# Editing a minibinder against a DUF960 protein

The target was a DUF960 domain-containing protein from Erysipelotrichales, or possibly one domain of it. Its binding site combined a largely hydrophobic helical surface, a short loop and the edge of a β-sheet.

Target sequence: MFDNKRYLTRGIAFKVPLTIQLLIWQMIDKLRDKRSKVDYLQVFKVKHSDRHIIIEQSSSEPVFKDTFEFHTASVGTDEAEQVYTVWVMDDGEHTLMLFPEER

Starting binder, 78 residues: METIEDLFNDKNEKKAVKIAKKQYGPNYSDNTVAIILLLMLAEKGGTLEMKEGEDYQELTFTYKGKSKTLKFPKYEEQ

Predicted starting complex, target first:
């Protein structure tokens, strides 16, 4: 699972930084290395803050959780905190990264 | 792994290219390869920090007290 051709939506391409996309793909690759059975839907909660980016991965069937923390070097900029959800889904033929509202 | 410069070698770059091809197909960008390389190296040792601008990101990789900073567009089409 998650070993077919990978796609992302225009929403992801224009709204999710390339580094975050690549981190999510890395977390998918690690999931495949760690588990023989995985949920077709992986949920990533992405949290941007002043000092950290936190990506929380979760799925239900089977239950799986993982977290990645990425430190940011704040340079006098006070960006508002951002929290958003990204899905990665395998429909049997394609793997798609998308926002939940794009399903 | 010896020095930070030793980590930015042809072998590791070729691994990053292989991953980029897997994730984005044959039309992967040089920026994708560079970011994957930094993520790979940070996973194995060292630390990676990001400075975000409006249209760009700077990634600083630190290993054994030495740092290398690379700058990328924040968004790009593949």
């Amino acid at each position: 699972m998650f070993d077919n051709k990978r796609y992302l939506t225009r929403g992801i391409a224009f709204k999710v930084p390339l580094t975050i996309q690549l981190l999510i793909w890395q977390m998918i690759d690690k999931l495949r290395d760690k588990r023989s059975k995985v949920d077709y839907l992986q949920v990533f909660k992405v949290k941007h803050s002043d000092r950290h980016i936190i990506i929380e991965q979760s799925s239900s069937e089977p239950v799986f959780k993982d977290t990645f923390e990425f430190h940011t070097a704040s340079v006098g900029t006070d960006e508002a905190e951002q929290v958003y959800t990204v899905w990665v889904m395998d429909d049997g033929e394609h793997t798609l990264m998308l926002f939940p509202e794009e399903r | 792994m010896e020095t930070i410069e030793d980590l930015f070698n042809d072998k590791n770059e070729k691994k990053a290219v292989k991953i980029a091809k897997k994730q984005y197909g044959p039309n992967y960008s040089d920026n994708t390869v560079a970011i994957i390389l930094l993520l790979m190296l940070a996973e194995k040792g060292g630390t990676l920090e990001m400075k975000e601008g409006e249209d760009y990101q700077e990634l600083t990789f630190t290993y054994k007290g030495k740092s290398k900073t690379l700058k990328f567009p924040k968004y790009e089409e593949q």

Every structure and binding outcome here was computed, and none was measured. Each design was made from the parent sequence, meaning the best design up to that point, and compared with it. Edited residues always belong to the binder, and the residues they touch belong to the target.

## Around the target's Pro17 and Thr19

The first edit was K74H. Lys74, in a binder loop, packed against Pro17 and formed a backbone hydrogen bond with Leu18. Relative to the parent sequence, K74H was predicted to bind worse. Histidine kept the hydrogen bond but lost Pro17, perhaps because its ring could not lie along the proline as lysine's flexible chain had.

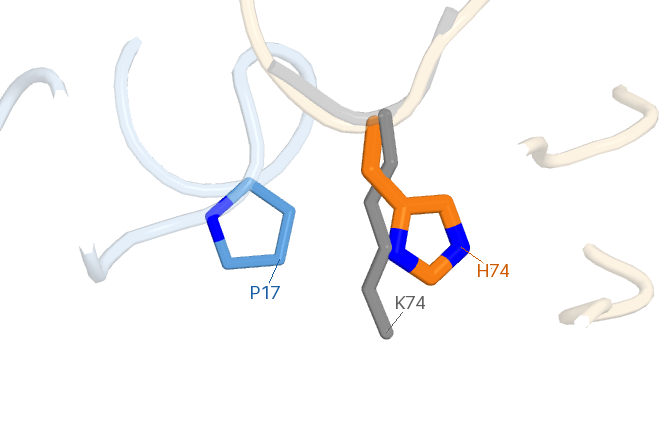
K74H beside the target's Pro17, with the old side chain gray, the new one orange and target residues blue. The close-ups each come from a single predicted structure, whose polar contacts are dashed; the text counts only contacts that most of the models share.

Q57R changed a glutamine on the binder's second strand that hydrogen-bonded to Thr19. The modelled interface came out far less stable. No reliable pose emerged, so arginine's contacts were unknown; it may have been too long for the space.

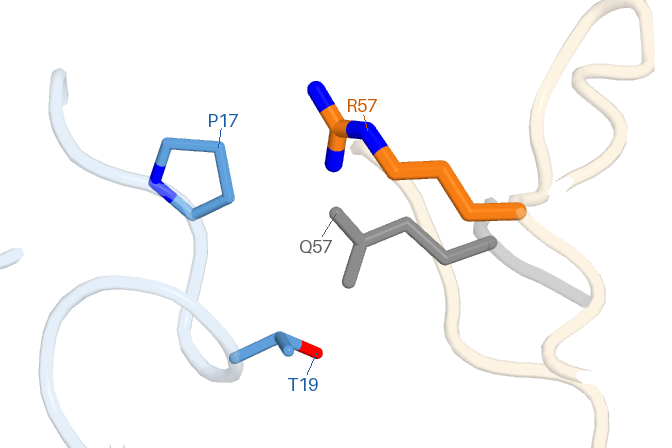
Q57R, laid onto the parent's pose, near the target's Pro17 and Thr19.

## The binder's second helix and first strand

I35L altered a second-helix isoleucine that rested on Leu18, Thr19 and Leu22. According to the prediction, this variant bound worse than the parent sequence. Leucine no longer reached Thr19, and the salt bridge from the binder's Lys22 to the target's Asp29 was among several other losses. Moving the side chain's branch point probably disturbed a close fit.

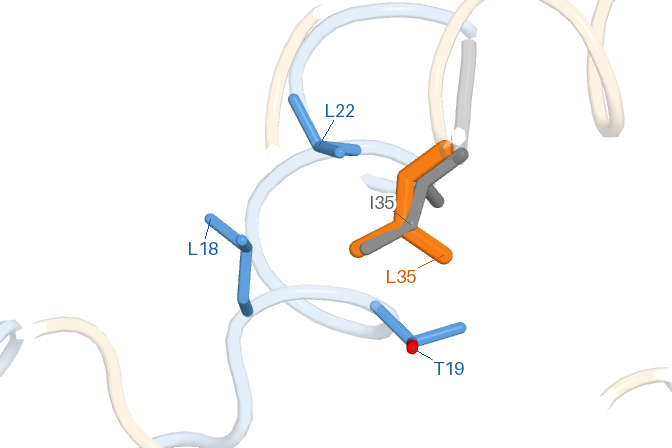
I35L with the target's Leu18, Thr19 and Leu22.

The next design paired E43K with E52D. Glu43, on the second helix, formed a salt bridge with Lys30, while Glu52, on the first strand, only grazed His48. In the model, the variant looked neither better nor worse than the parent sequence, which was retained. Lys43 merely brushed Gln26, and Asp52 found no lasting partner. The lost salt bridge seemed to have been worth little, as is common for ion pairs exposed to water.

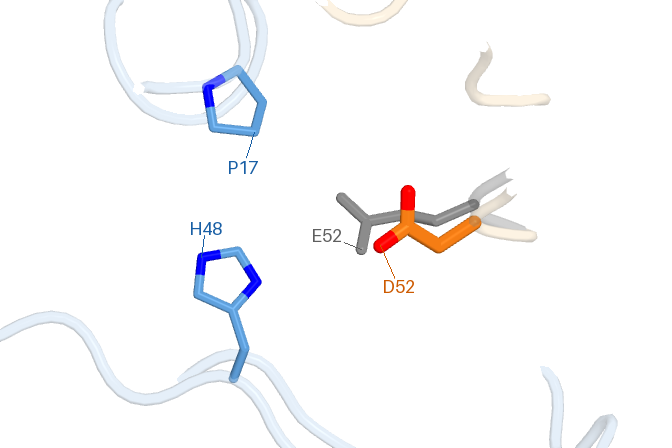
E52D with the target's Pro17 and His48.

L39F enlarged a second-helix leucine that packed against Leu22 and Leu23. Predicted affinity rose, and this design became the parent sequence. Phenylalanine kept both contacts and added Phe70, while the binder's Gln57 and Phe72 settled against Thr19. The larger ring likely filled hydrophobic space between the target's helix and sheet.

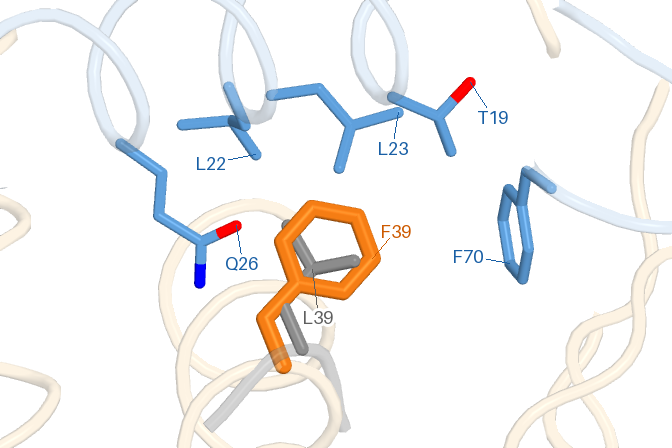
L39F among the target's Thr19, Leu22, Leu23, Gln26 and Phe70.

M50L and G53S came together. Met50, on the first strand, touched Thr19, Ile53, Phe70 and Thr72, and its backbone hydrogen-bonded to His71 and Ala73. Gly53, in a loop, hardly reached Val75. This form was expected to grip the target about as tightly, so the parent sequence stayed. Leu50 lost Thr19 and Ile53, and Ser53 made no consistent contact. The backbone bonds and packing on Phe70 and Thr72 survived, which may have been enough.

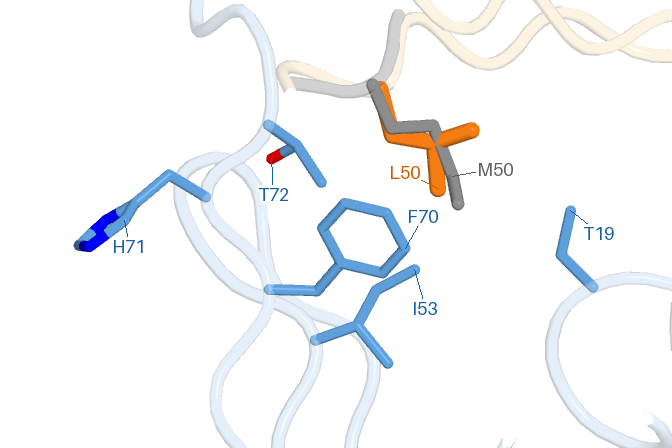
M50L with the target's Thr19, Ile53, Phe70, His71 and Thr72.

## The binder's C-terminal loop

Y75W replaced a tyrosine lying across Phe14, Lys15, Val16 and Pro17. Relative to the parent sequence, it probably bound worse in the prediction. Tryptophan held only Phe14 and Lys15, suggesting that the wider ring sat poorly in this turn of the target.

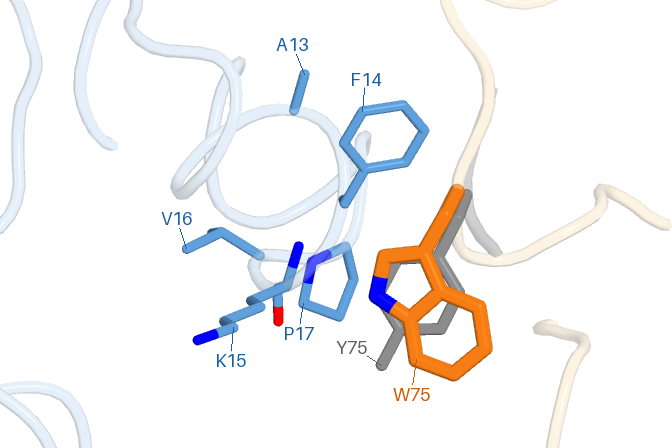
Y75W against the target's Ala13 through Pro17.

K74R returned to the lysine that contacted Pro17 and the Leu18 backbone. The predicted interface was much less stable. Arginine preserved both contacts and the positive charge, although the binder's Phe72 left Thr19. These contacts did not explain so large a drop.

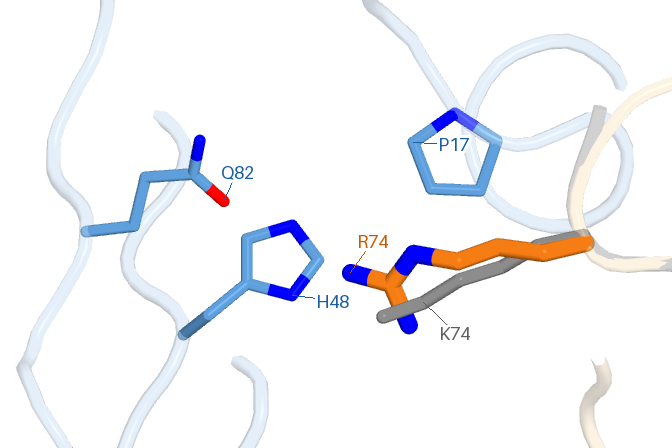
K74R with the target's Pro17, His48 and Gln82.

## The binder's first helix and first strand

Q23M was combined with L48F. Gln23, on the first helix, packed against Trp25 and hydrogen-bonded to Asp29; Leu48, on the first strand, leaned on Phe70. According to the prediction, the variant bound far worse than the parent sequence. The complex could not be placed with confidence. Methionine's inability to donate that hydrogen bond, or crowding by Phe48, could have been responsible, but the edits were not separated.

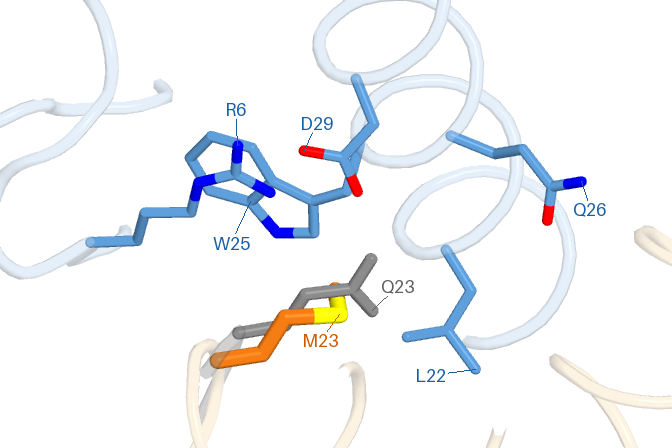
Q23M with the target's Arg6, Leu22, Trp25, Gln26 and Asp29.

Another design joined Y24W with L48M. Tyr24, on the first helix, touched Leu8, Leu22 and Trp25 and hydrogen-bonded to Gln21, while Leu48 again started on Phe70. The variant looked like a far poorer binder in the model. Met48 kept Phe70, but Trp24 lost Leu8 and Gln21. The whole pose shifted, and the binder's Lys22 lost its salt bridge to Asp29. The bulkier ring may have displaced the helix, though L48M could have contributed.

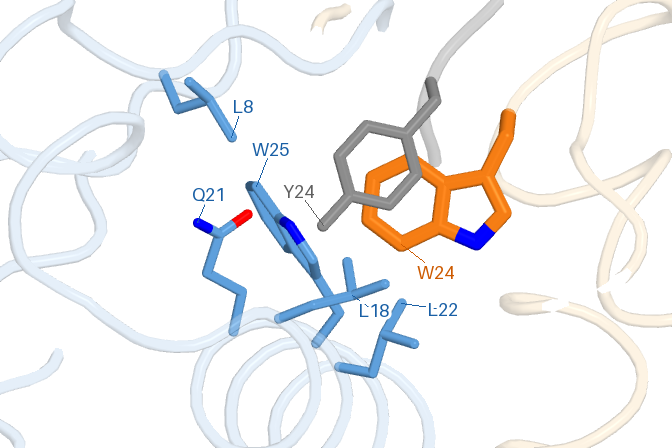
Y24W with the target's Leu8, Leu18, Gln21, Leu22 and Trp25.

## Along the target's Leu8 to Leu22

E76R reversed the charge of a loop glutamate that only skimmed Leu18. Predicted affinity fell sharply. Arginine made faint contact with Leu8 and Ala13, while the binder's Met50 lost its backbone bond to His71 and its Lys51 left Val75. The damage may have been indirect, since neither side chain made much contact.

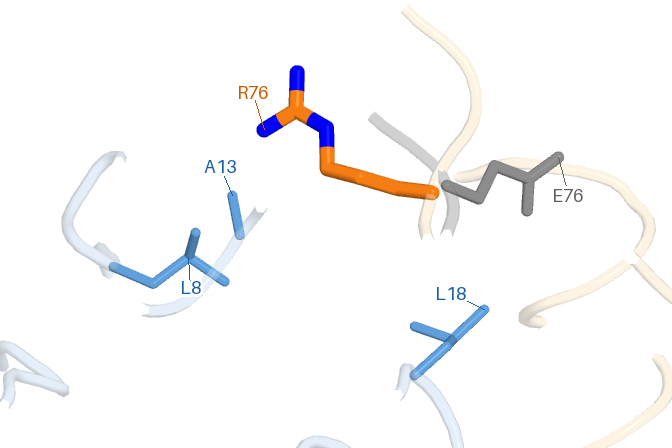
E76R near the target's Leu8, Ala13 and Leu18.

Y75F removed the hydroxyl from the tyrosine spanning Phe14 to Pro17. This form was predicted to grip much less tightly. Phenylalanine kept the same partners, though the binder's Phe72 slipped off Thr19. Tryptophan also lacks that hydroxyl, so the group may have mattered, but no hydrogen bond to the target accounted for it.

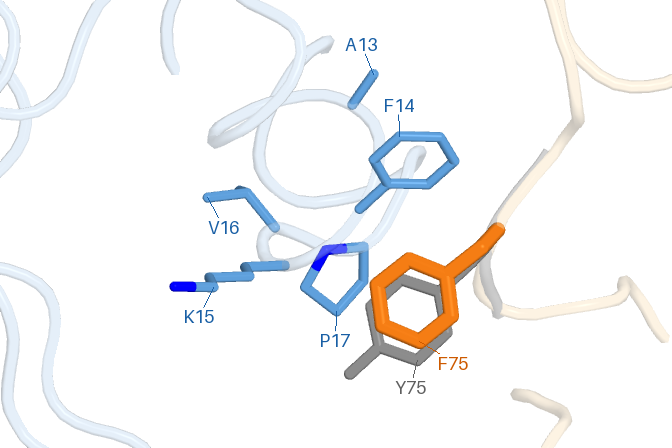
Y75F against the target's Ala13 through Pro17.

Q57T and K74I were made together. Gln57 packed against and hydrogen-bonded to Thr19, and Lys74 contacted Pro17 and the Leu18 backbone. Relative to the parent sequence, the pair was computed to bind far worse. Ile74 kept lysine's contacts, whereas the shorter Thr57 still touched Thr19 but lost the hydrogen bond. The binder's Met50 also lost its backbone bonds to His71 and Ala73, hinting at a loosened strand pairing that could not be pinned on either edit.

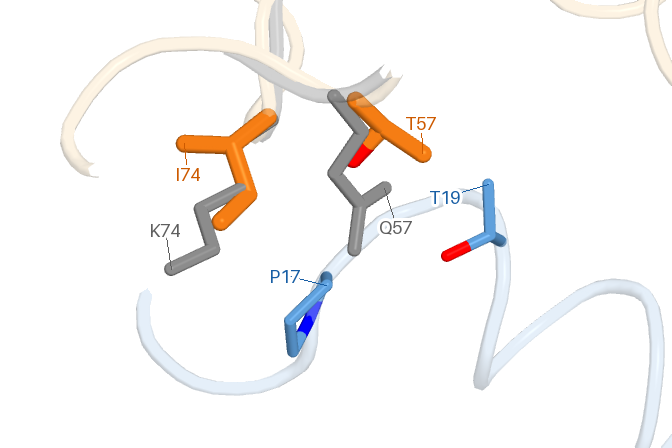
Q57T and K74I with the target's Pro17 and Thr19.

Y24H put a smaller ring in place of the tyrosine that met Leu8, Gln21, Leu22 and Trp25. The modelled interface was far less stable. Histidine retained only Leu22. Like tryptophan, it missed Leu8 and Gln21, suggesting that tyrosine's length and terminal hydroxyl suited this spot.

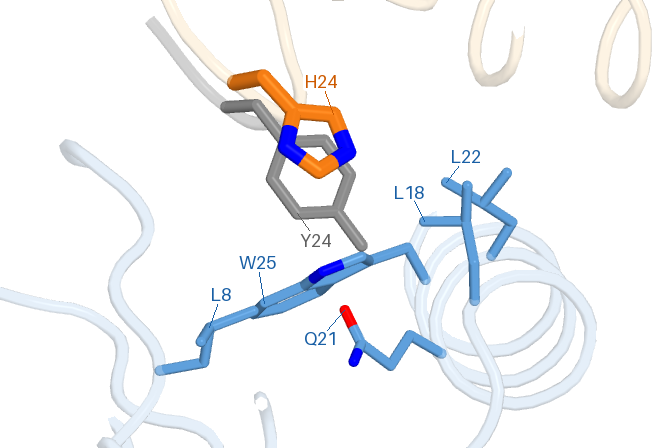
Y24H with the target's Leu8, Leu18, Gln21, Leu22 and Trp25.

M40K was paired with E77L. Met40, on the second helix, had no regular target contact, and the loop residue Glu77 rested on Phe14. According to the prediction, the variant bound better, and it became the parent sequence. Lys40 stayed clear of the target, while Leu77 covered Ala13 as well as Phe14. A few contacts elsewhere lapsed, including the binder's Phe39 on Leu22. Leucine plausibly suited this nonpolar patch better than a carboxylate, but neither edit was tested alone.

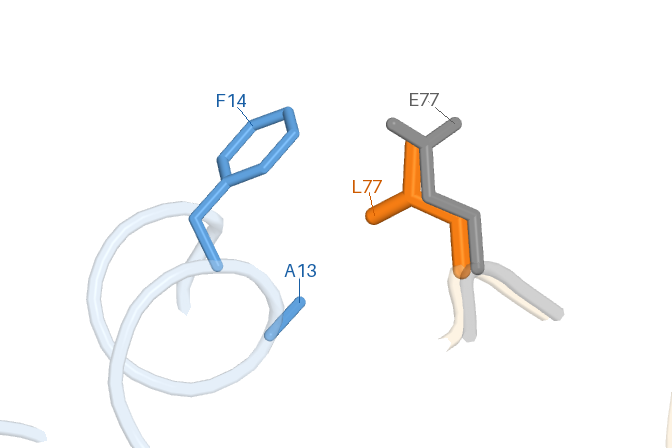
E77L with the target's Ala13 and Phe14.

## The edges of the interface

E52R changed a first-strand glutamate that by then packed against and hydrogen-bonded to His48, with a backbone bond to Ala73. In the prediction, it looked like a far worse binder than the parent sequence. Yet arginine added hydrogen bonds to Thr72 and the Ser49 backbone, packing on Ile53 and a salt bridge to Glu79. The contacts did not explain the result, a reminder that extra contacts need not improve a design.

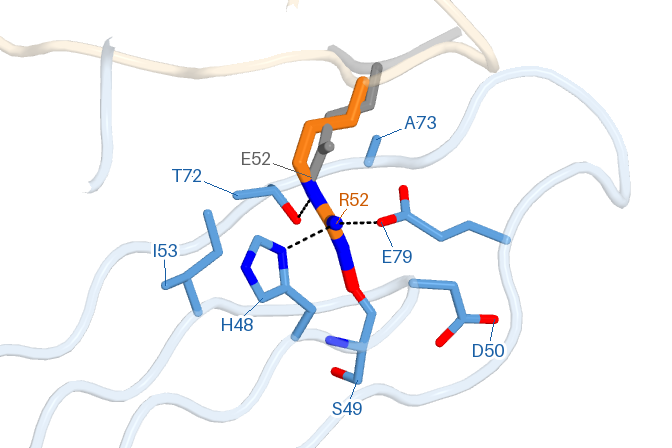
E52R with the target's His48, Ser49, Ile53, Thr72, Ala73 and Glu79.

Q78Y replaced the binder's terminal glutamine, which was scarcely in contact with Leu18. Predicted affinity dropped steeply. Tyrosine found no stable partner, and the binder's Leu59 lost Phe70, although other packing was gained. The cause was unclear.

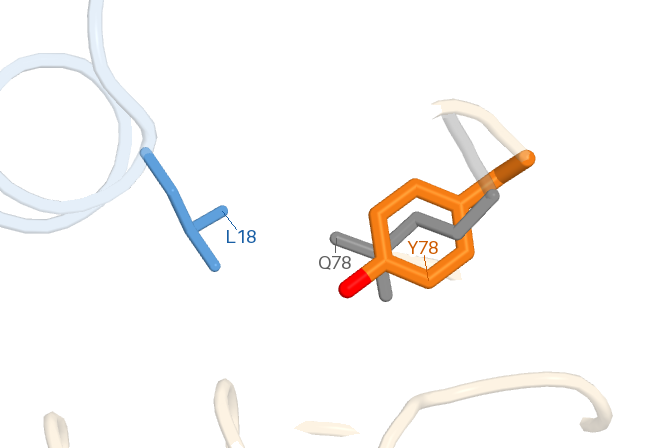
Q78Y near the target's Leu18.

Q23W enlarged the first-helix glutamine that touched Trp25 and hydrogen-bonded to Asp29. This form was predicted to grip more tightly and became the parent sequence. Tryptophan kept both interactions and spread onto Arg6, Leu22 and Gln26, although the binder's Thr32 left Leu22. Its indole probably worked because it offered a broad packing surface along with an NH to donate to Asp29.

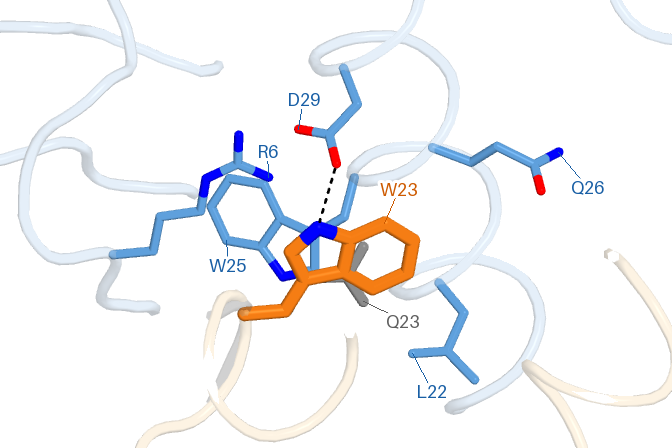
Q23W with the target's Arg6, Leu22, Trp25, Gln26 and Asp29.

## What this target wants from a binder

The best design carried Q23W, L39F, M40K and E77L. It had a confidently modelled interface and was predicted to bind far better than the starting binder.

Final sequence: METIEDLFNDKNEKKAVKIAKKWYGPNYSDNTVAIILLFKLAEKGGTLEMKEGEDYQELTFTYKGKSKTLKFPKYELQ

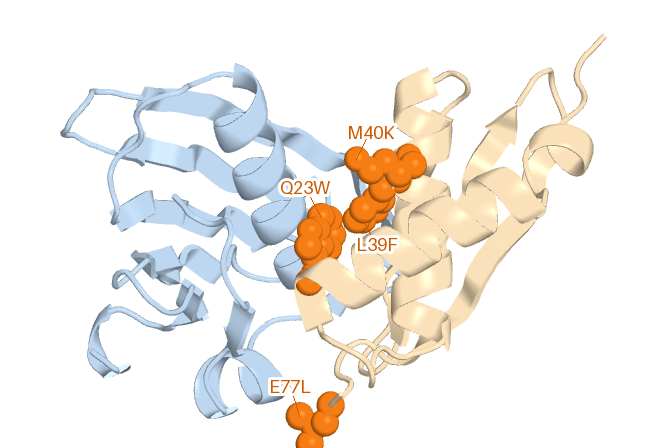
The final complex, with the target pale blue, the binder pale orange and side chains that differ from the start as orange spheres.

Against the target's helical surface, the predictions favored well-fitted hydrophobic side chains on the binder: Ile35 on Leu18, Thr19 and Leu22, and Phe39 on Leu23. They also favored rings that both pack and hydrogen-bond, with Trp23 reaching the target's Asp29 and Tyr24 its Gln21.

Around the target's Phe14 to Thr19, they favored keeping the binder's Gln57, Lys74 and Tyr75, with Leu77 supported only alongside Lys40. At the sheet edge, the binder's Met50 and Glu52 supplied backbone pairing, while its Leu48, Met50 and Leu59 covered the target's Phe70. Leucine appeared tolerable at binder position 50, and the salt bridge from position 43 seemed dispensable.

The predictions argued against arginine at binder positions 52, 57, 74 and 76, and against tyrosine at 78. Even the conservative-looking I35L, K74R and Y75F fared worse. Added bulk was favored where it extended existing packing while preserving the hydrogen bonds already there.